# Notebook: an antibody Fv against the copper chaperone CopZ

Target, CopZ from Actinomycetes: MAANEYQVTGMTCGHCEMSVREEVSEVPGVEEIQVSAQTGKLVVSGSGDIDEAKVLAAVEEAGYTAVRARRHHHQRGSRSPSTPTATGAERAPLTARA
Starting antibody, heavy and light variable domains: VH: QVQLQESGPGLVKPSETLSLTCTVSGGSISGQFYVWGWIRQPPGKGLEWIGSIGYSGSADYNPSLKSRVTISVDTSKNQFSLKMNSMTAADTAVYYCARAMAIRDDESRPQVDFVFQYWGQGTLVTVSS VL: QSALTQPPSVSGAPGQRVAISCTGSSANIGAGYAVHWYQQLPRTAPKLLIYGNKERPSGVPDRFSGSQSGTSASLVITGLQPEDEADYFCQSFDVSLIAEVFGTGTKVTVL

Co-folded model of the target and the binder:
Amino acid sequence: MAANEYQVTGMTCGHCEMSVREEVSEVPGVEEIQVSAQTGKLVVSGSGDIDEAKVLAAVEEAGYTAVRARRHHHQRGSRSPSTPTATGAERAPLTARA
Amino acid sequence: QVQLQESGPGLVKPSETLSLTCTVSGGSISGQFYVWGWIRQPPGKGLEWIGSIGYSGSADYNPSLKSRVTISVDTSKNQFSLKMNSMTAADTAVYYCARAMAIRDDESRPQVDFVFQYWGQGTLVTVSS
Amino acid sequence: QSALTQPPSVSGAPGQRVAISCTGSSANIGAGYAVHWYQQLPRTAPKLLIYGNKERPSGVPDRFSGSQSGTSASLVITGLQPEDEADYFCQSFDVSLIAEVFGTGTKVTVL
């Protein structure tokens, strides 16, 4: 599953994150969305190609501005663990949660 | 802006089947990040989750109600529905439809939460002779 | 016998601080399921107020805050306003009931 990182400007508090999740969730190929208003980090993951221009447009629709982060293929564990991640709803049936 | 609206009869006789429909506007029911839920509230009491359905038609049900509940989705009409058999006076409640986003708080734990962000206005269903 | 228990009522004067507890167990909050909070104004549908224990969605004032510790959670309202008079419900998932569960509800009265 490929992860694509963006830097978002204009998110001033935590309530902005749900708006970004909603808009980015409509981008084809997106399966997980990690976003932090505190850091401005947006990570978008999926098993196929994800159109960068559509991600940028989705963030703009949410009211903010994003740029693709410079790609660094560096050490594992470079993610931000403090923010909720939107995920595929049918990957969590009751039996898997119980 | 996503909006949900319940429709169906307000009065159901004991032992009959309740049939409700939720119409979704301002957004597509086909989103993979959402489940579409039914929640009820008896007058003056708390909220009870009935069940939820995903875009593929896969449904989860409250085990306490599962034997008499069916939830379905019609993507061509942008709607999802509730059928509840064998209604009794105890089933008198306001019935809400709602959209929940699936969210995970911690990557080290695979627990997924469903957060009911958008709700319909609710429809009162009275079970009476 | 509710999986999530809340005080039936709390009250405060305008401008004061009130706190609402949500007491769960090792089967829900203690199992790592987050707590979400809903505000229900009289004769209206619930509205999402807090999700993921502490996150505020768009349009919710920062005088609302949430926290979680152990098997319990808390919603705090600072600077209480007359429009905050409502019922408040917590929500989580319970592995013993195998269900989404809502708290018993708390009526907030503004004096």

## The site

CopZ is a small protein that carries copper inside bacterial cells. Structures and outcomes here are computed, not measured, so every statement about binding is a prediction. Numbering runs sequentially along each chain.

The antibody faces a helical surface with Met18, Arg21, Glu22 and Ser25, a strand from Glu31 to Gln34, and a long loop from Arg79 to Thr87. Beyond these lie Ala89, Glu90, Leu94 and Arg97. The site mixes acidic, basic and small nonpolar residues. In the starting model, heavy-chain Phe33 packs against Val30, Ile33 and Ala86, heavy-chain Arg104 forms a salt bridge with Glu32, and light-chain Glu100 forms another with Arg97. Each mutant below is built on the running best and compared with it.

## CDR-H1, CDR-H3 and CDR-L2 around the loop

The first mutant combines heavy-chain Gln32 to Ile, heavy-chain Met101 to Phe and light-chain Gly52 to Leu. Gln32 hydrogen-bonds to the backbone of Val30 and pairs backbone to backbone with Ala89; Met101 packs on Met18, Arg21 and Glu22; Gly52 has no steady contact. The mutant is predicted to outperform the running best, and all three replacements are carried forward. Ile32 now packs on Glu31 and keeps the Ala89 pairing, Phe101 stays on Met18, and Leu52 reaches Pro84. The added nonpolar surface probably helps, though the shares are not separable.

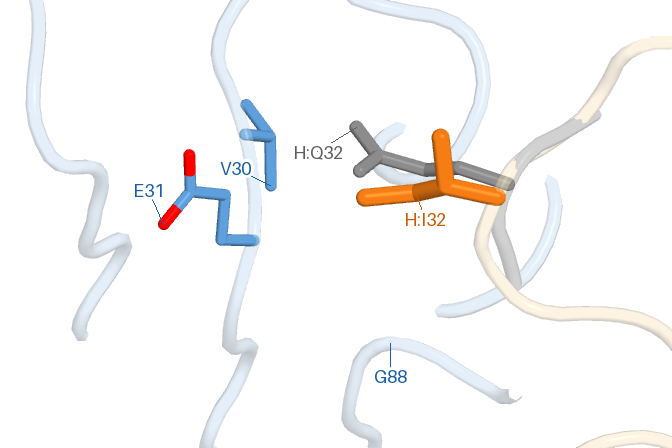
Heavy-chain Gln32 to Ile near target Val30, Glu31 and Gly88, with the old side chain gray, the new one orange and the target blue. Each close-up shows one of several predicted models, with close polar atoms joined by dashes; the description keeps to bonds found in a majority of the models.

The next mutant pairs heavy-chain Ile103 to Val with light-chain Leu52 back to Gly. Ile103 packs on Arg21, Pro84, Thr85 and Ala86, and Leu52 on Pro84. Versus the running best, this pair is predicted to bind much worse, so neither is kept. The model finds no reliable placement for the mutant. Both replacements trim nonpolar bulk near Pro84, a likely cost.

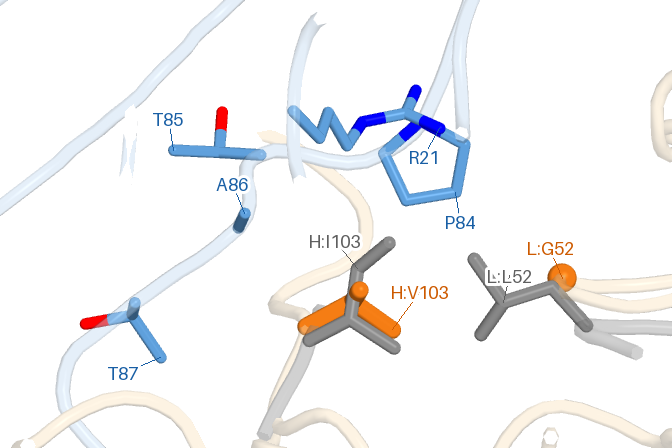
Heavy-chain Ile103 to Val and light-chain Leu52 to Gly near target Arg21, Pro84, Thr85, Ala86 and Thr87.

Now three heavy-chain replacements: Asp60 to Ile, Ala102 to Asp and Arg104 to Lys. Asp60 packs on Leu94 and hydrogen-bonds to its backbone. Ala102 packs on Thr87 and Ala89 and pairs with the Thr87 backbone. Arg104 holds Glu32 by a salt bridge and pairs with the Thr85 backbone. Checked in silico, the set looks like a large downgrade, and the running best stands. No dependable pose emerges. Ile60 cannot make the side-chain hydrogen bond of Asp60, which may contribute; Lys104 keeps its positive charge, so lost charge does not explain the result there.

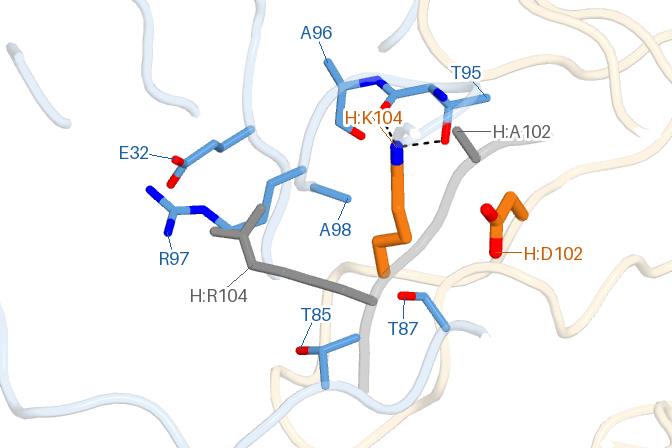
Heavy-chain Arg104 to Lys and Ala102 to Asp, with target Glu32, Thr85, Thr87, Thr95, Ala96, Arg97 and Ala98.

## CDR-H1 and CDR-H2 beside Ser25 and Glu90

This mutant carries heavy-chain Tyr34 to Leu and Ser56 to Arg. Tyr34 hydrogen-bonds to Ser25; Ser56 hydrogen-bonds to Glu90 through both its backbone and its side chain. Relative to the running best, the pair is predicted to make the interaction far weaker, and it is dropped. The binding pose is not resolved with confidence. Leu cannot replace the hydrogen bond of Tyr34, a plausible part of the loss. Arg56 might have been expected to suit acidic Glu90, so charge alone does not account for the outcome.

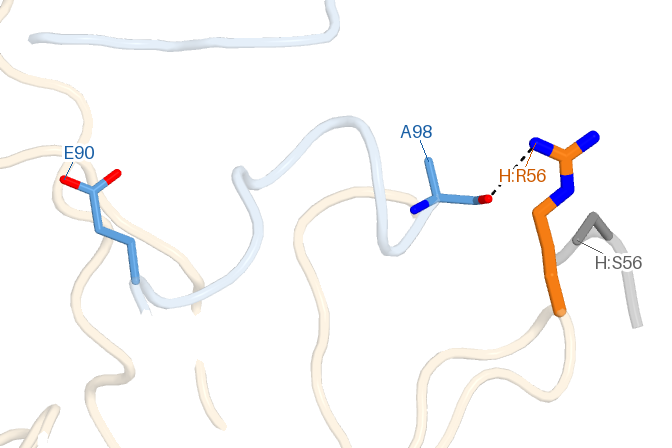
Heavy-chain Ser56 to Arg near target Glu90 and Ala98.

Next come heavy-chain Ser58 to Asp, heavy-chain Ala102 to Ser and light-chain Phe93 to Tyr. Ser58 only grazes Glu90, Ala102 sits against Thr87 and Ala89, and Phe93 packs on Leu94 and Arg97. In this mutant, the interaction with the target is predicted to be severely weakened; the running best is unchanged. The model cannot place the complex reliably. Asp58 would put a negative charge near Glu90, so repulsion is one likely contributor, but the small changes at the other two positions cannot be cleared.

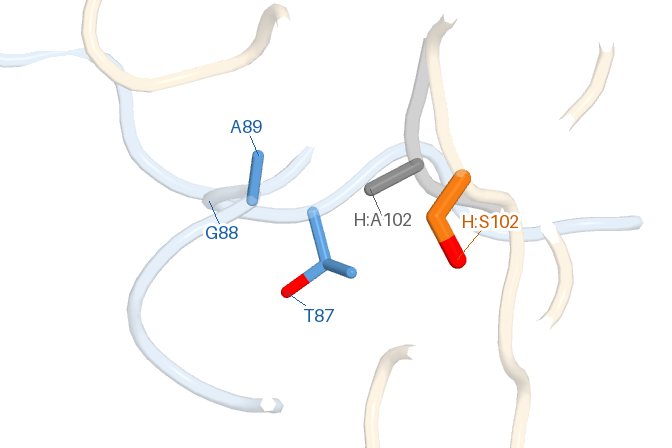
Heavy-chain Ala102 to Ser, laid onto the earlier design's pose, near target Thr87, Gly88 and Ala89.

Two heavy-chain replacements follow: Phe33 to Ile and Asp113 to Leu. Phe33 packs across Ser25, Val30, Glu31, Ile33, Ala86 and Thr87, while Asp113 lies at the edge of Arg97. With both made, recognition of the target is expected to deteriorate sharply, and they are not adopted. No trustworthy interface is returned. Ile is smaller than Phe and has no aromatic ring, so it probably covers this broad patch less well.

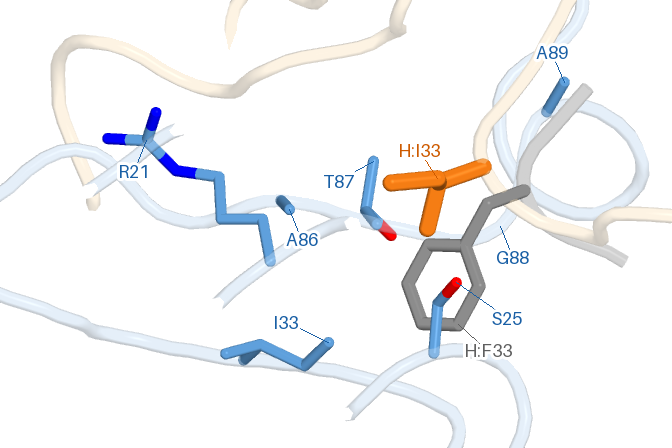
Heavy-chain Phe33 to Ile with target Arg21, Ser25, Ile33, Ala86, Thr87, Gly88 and Ala89.

## The two chains around Leu94 and Arg97

The replacements here are heavy-chain Phe114 to Met, light-chain Tyr33 to Glu and light-chain Ile98 to Tyr. Phe114 packs on Ala89 and Arg97; Tyr33 packs on Arg97 and hydrogen-bonds to its backbone; Ile98 packs on Leu94. The set is predicted to underperform the running best by a wide margin and is set aside. Its pose is too uncertain to read new contacts. Two aromatic side chains disappear beside Arg97, which may matter, although Glu33 would bring an opposite charge there.

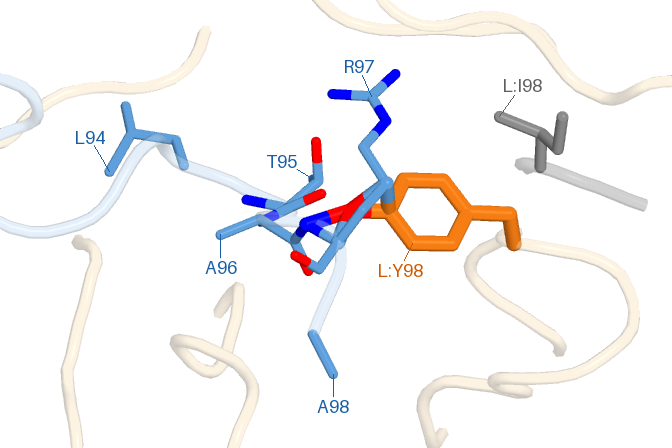
Light-chain Ile98 to Tyr near target Leu94, Thr95, Ala96, Arg97 and Ala98.

The following mutant has heavy-chain Val35 to Met, heavy-chain Phe114 to Glu and light-chain Phe93 to Met. Val35 makes slight contact with Ala89, Phe114 packs on Ala89 and Arg97, and Phe93 packs on Leu94 and Arg97. Versus the running best, it is predicted to bind much worse, and nothing is carried forward. The modelled placement is again unreliable. Glu114 puts a charge where an aromatic ring meets nonpolar Ala89, a likely handicap despite nearby Arg97.

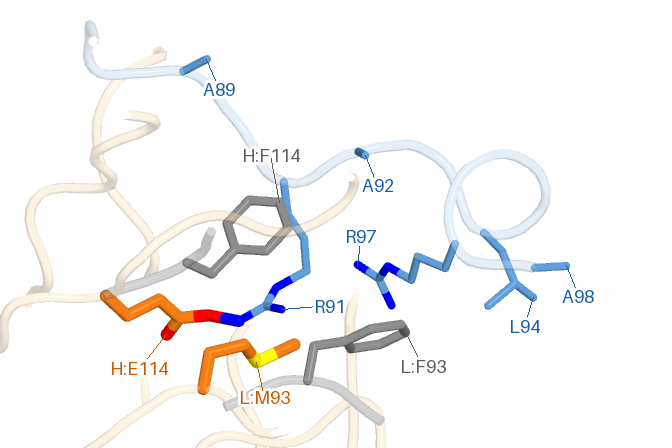
Heavy-chain Phe114 to Glu and light-chain Phe93 to Met near target Ala89, Arg91, Ala92, Leu94, Arg97 and Ala98.

Here heavy-chain Arg104 to Lys joins heavy-chain Val112 to Glu and light-chain Glu100 to Trp. Arg104 bridges to Glu32; Val112 packs on Thr87 and Ala92, and its backbone hydrogen-bonds to Arg97; Glu100 forms a salt bridge with Arg97. Checked in silico, the combination looks like a large downgrade, so the running best remains. No secure pose is found. Trp100 has no negative charge to pair with Arg97, the clearest likely loss.

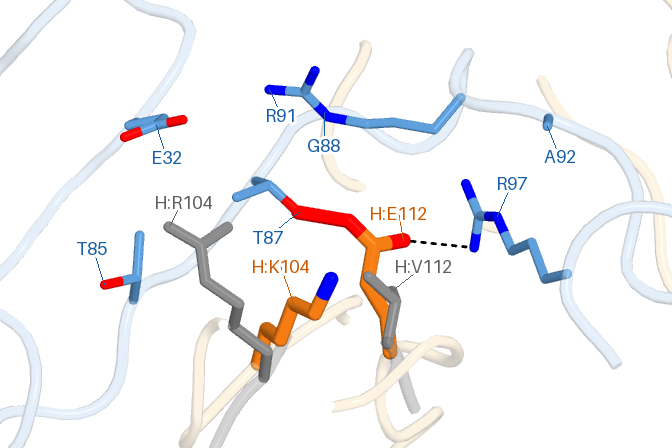
Heavy-chain Arg104 to Lys and Val112 to Glu near target Glu32, Thr85, Thr87, Gly88, Arg91, Ala92 and Arg97.

Heavy-chain Tyr34 to Leu returns, now with light-chain Phe93 to Leu. Tyr34 hydrogen-bonds to Ser25, and Phe93 covers Leu94 and Arg97. Relative to the running best, the pair is predicted to make the interaction far weaker; both are discarded. The model does not commit to an interface. Both replacements remove an aromatic ring, and Leu34 also loses the hydroxyl, so reduced contact is a reasonable inference.

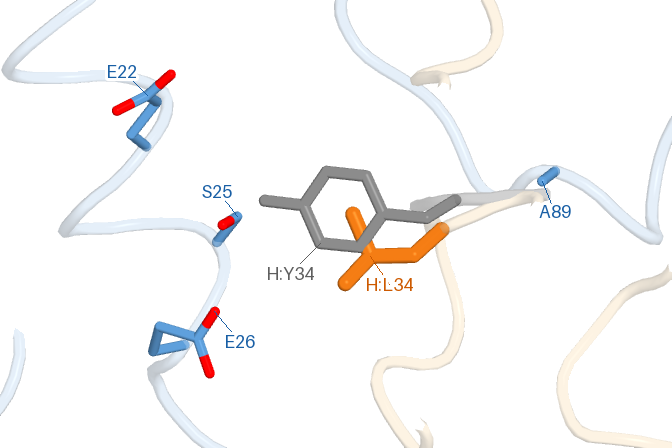
Heavy-chain Tyr34 to Leu, laid onto the earlier design's pose, near target Glu22, Ser25, Glu26 and Ala89.

## CDR-H2 and the light-chain rim

This mutant changes heavy-chain Val35 to Thr and Gly54 to Thr. Val35 brushes Ala89, and Gly54 brushes Glu90. The interaction with the target is predicted to be strengthened, and both replacements join the running best. Thr54 now hydrogen-bonds to Glu90 and packs on it, while neighbouring Tyr55 gives up its own contacts there. Thr35 touches Ala89 as lightly as Val did. The polar side chain that Gly lacks probably helps at Glu90.

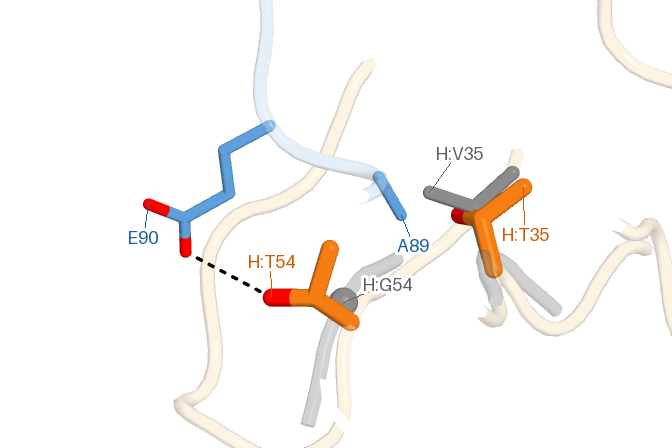
Heavy-chain Gly54 to Thr and Val35 to Thr near target Ala89 and Glu90.

On the light chain, Pro57 to Met is combined with Ile98 to Leu. Pro57 lies at the margin of His15; Ile98 packs on Leu94 and Ala98. With both made, recognition of the target is expected to improve, and they are carried forward. Met57 packs on Met18, Leu98 keeps Ala98 but not Leu94, and heavy-chain Phe114 gains Ala92. The new nonpolar contact between the two Met residues is a likely benefit.

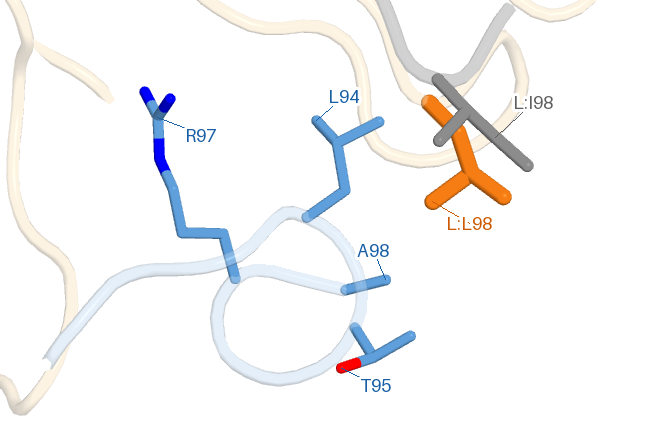
Light-chain Ile98 to Leu near target Leu94, Thr95, Arg97 and Ala98.

## CDR-H3 from its tip to its base

Heavy-chain Asp106 to Arg and Gln117 to Asn come with light-chain Glu55 to Ser. Asp106 has no steady contact, Gln117 hydrogen-bonds to Glu22, and Glu55 sits near like-charged Glu17. The set is predicted to outperform the running best, and all three are kept. Arg106 packs on Ser82, and Asn117 preserves the Glu22 bond. Nearby, Glu107 gains a hydrogen bond to Gln34 and Ser108 a backbone pairing with Pro81. Ser55 makes no steady contact, but it removes a probable repulsion from Glu17.

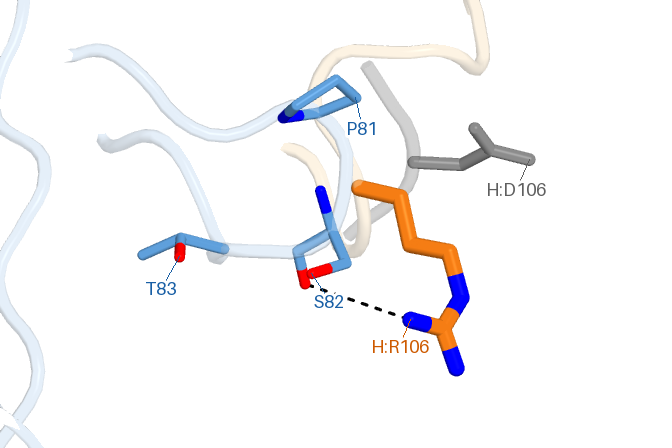
Heavy-chain Asp106 to Arg near target Pro81, Ser82 and Thr83.

Three heavy-chain replacements come next: Phe101 to Leu, Asp105 to Val and Val112 to Asp. Phe101 packs on Met18, Arg21 and Ala86; Asp105 skims Ser82, Thr83 and Pro84; Val112 packs on Thr87 and Ala92. Versus the running best, the set is predicted to bind much worse and is rejected. The pose is not dependable. Asp112 places a charge against nonpolar Ala92, a likely penalty.

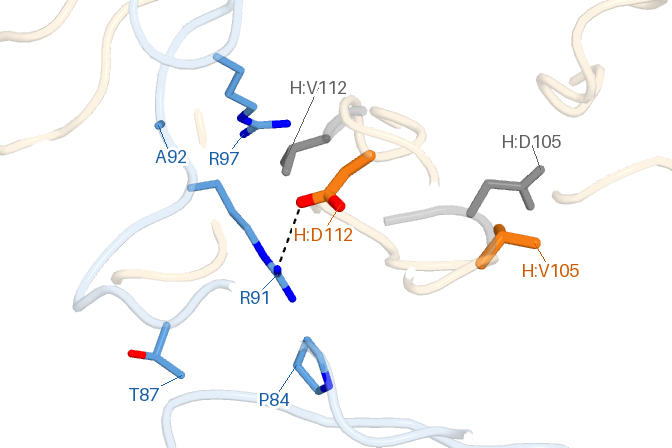
Heavy-chain Val112 to Asp and Asp105 to Val near target Pro84, Thr87, Arg91, Ala92 and Arg97.

Another heavy-chain set holds Ile103 to Gln, Arg104 to Leu and Asp105 to Ile. Ile103 packs on Arg21, Pro84 and Ala86, Arg104 bridges to Glu32, and Asp105 skims the loop. Checked in silico, it looks like a large downgrade, and the running best stays. This time the contacts are readable. Gln103 keeps Pro84 and hydrogen-bonds to the Thr85 backbone, but loses Arg21 and Ala86. Leu104 keeps its backbone pairing and packs on Thr85 and Thr87, without the salt bridge. Leaving Glu32 without its charged partner is the likeliest cost.

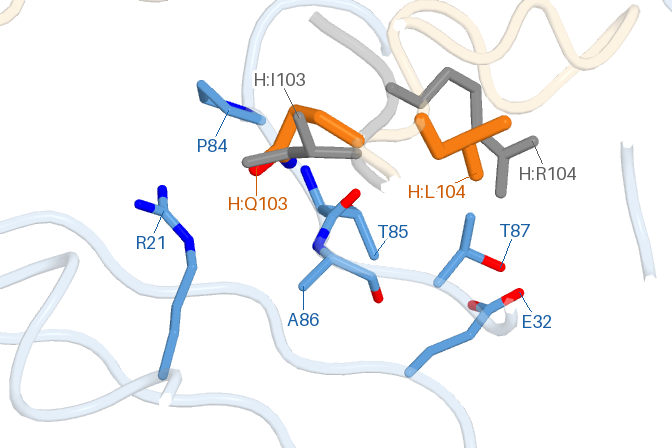
Heavy-chain Ile103 to Gln and Arg104 to Leu near target Arg21, Glu32, Pro84, Thr85, Ala86 and Thr87.

## The whole interface

The overall best is the mutant that adds heavy-chain Arg106 and Asn117 and light-chain Ser55 to the earlier gains. It is predicted to be far better than the start.

Best design, heavy and light variable domains: VH: QVQLQESGPGLVKPSETLSLTCTVSGGSISGIFYTWGWIRQPPGKGLEWIGSITYSGSADYNPSLKSRVTISVDTSKNQFSLKMNSMTAADTAVYYCARAFAIRDRESRPQVDFVFNYWGQGTLVTVSS VL: QSALTQPPSVSGAPGQRVAISCTGSSANIGAGYAVHWYQQLPRTAPKLLIYLNKSRMSGVPDRFSGSQSGTSASLVITGLQPEDEADYFCQSFDVSLLAEVFGTGTKVTVL

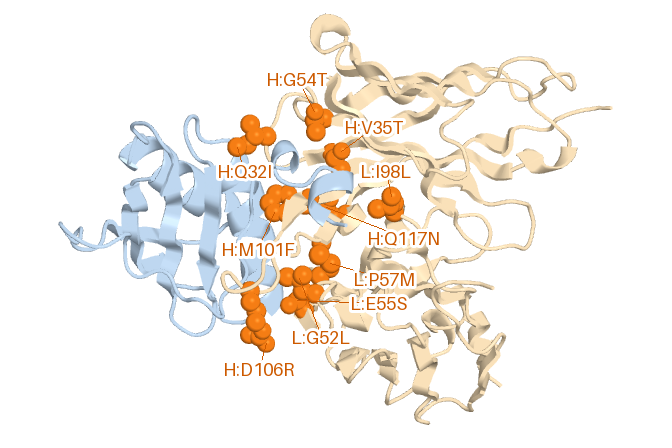
The whole final complex, target pale blue and binder pale orange, with side chains that differ from the start as orange spheres.

## What this target wants from a binder

The predictions favor a broad aromatic and nonpolar core: heavy-chain Phe33 over Val30, Ile33 and Ala86, Phe101 on Met18, Ile103 at Pro84, and Phe114 with light-chain Phe93 around Ala89, Leu94 and Arg97. Every set that altered Phe33, Ile103, Phe114 or Phe93 fared far worse, though always in company. Heavy-chain Tyr34 is best left able to hydrogen-bond to Ser25.

Charges should be matched: Arg at heavy-chain 104 for Glu32, and Glu at light-chain 100 for Arg97. Lys at 104 appears only in poor sets, so charge may not be enough there. Small polar Thr54 suits Glu90, and light-chain Leu52 and Met57 add useful nonpolar contact at the rim.

What to avoid is acid at heavy-chain 112, beside Ala92, and probably extra negative charge near Glu17 or Glu90. Heavy-chain Ala102 is safest unchanged. Since replacements were made together, these remain leanings, not proofs.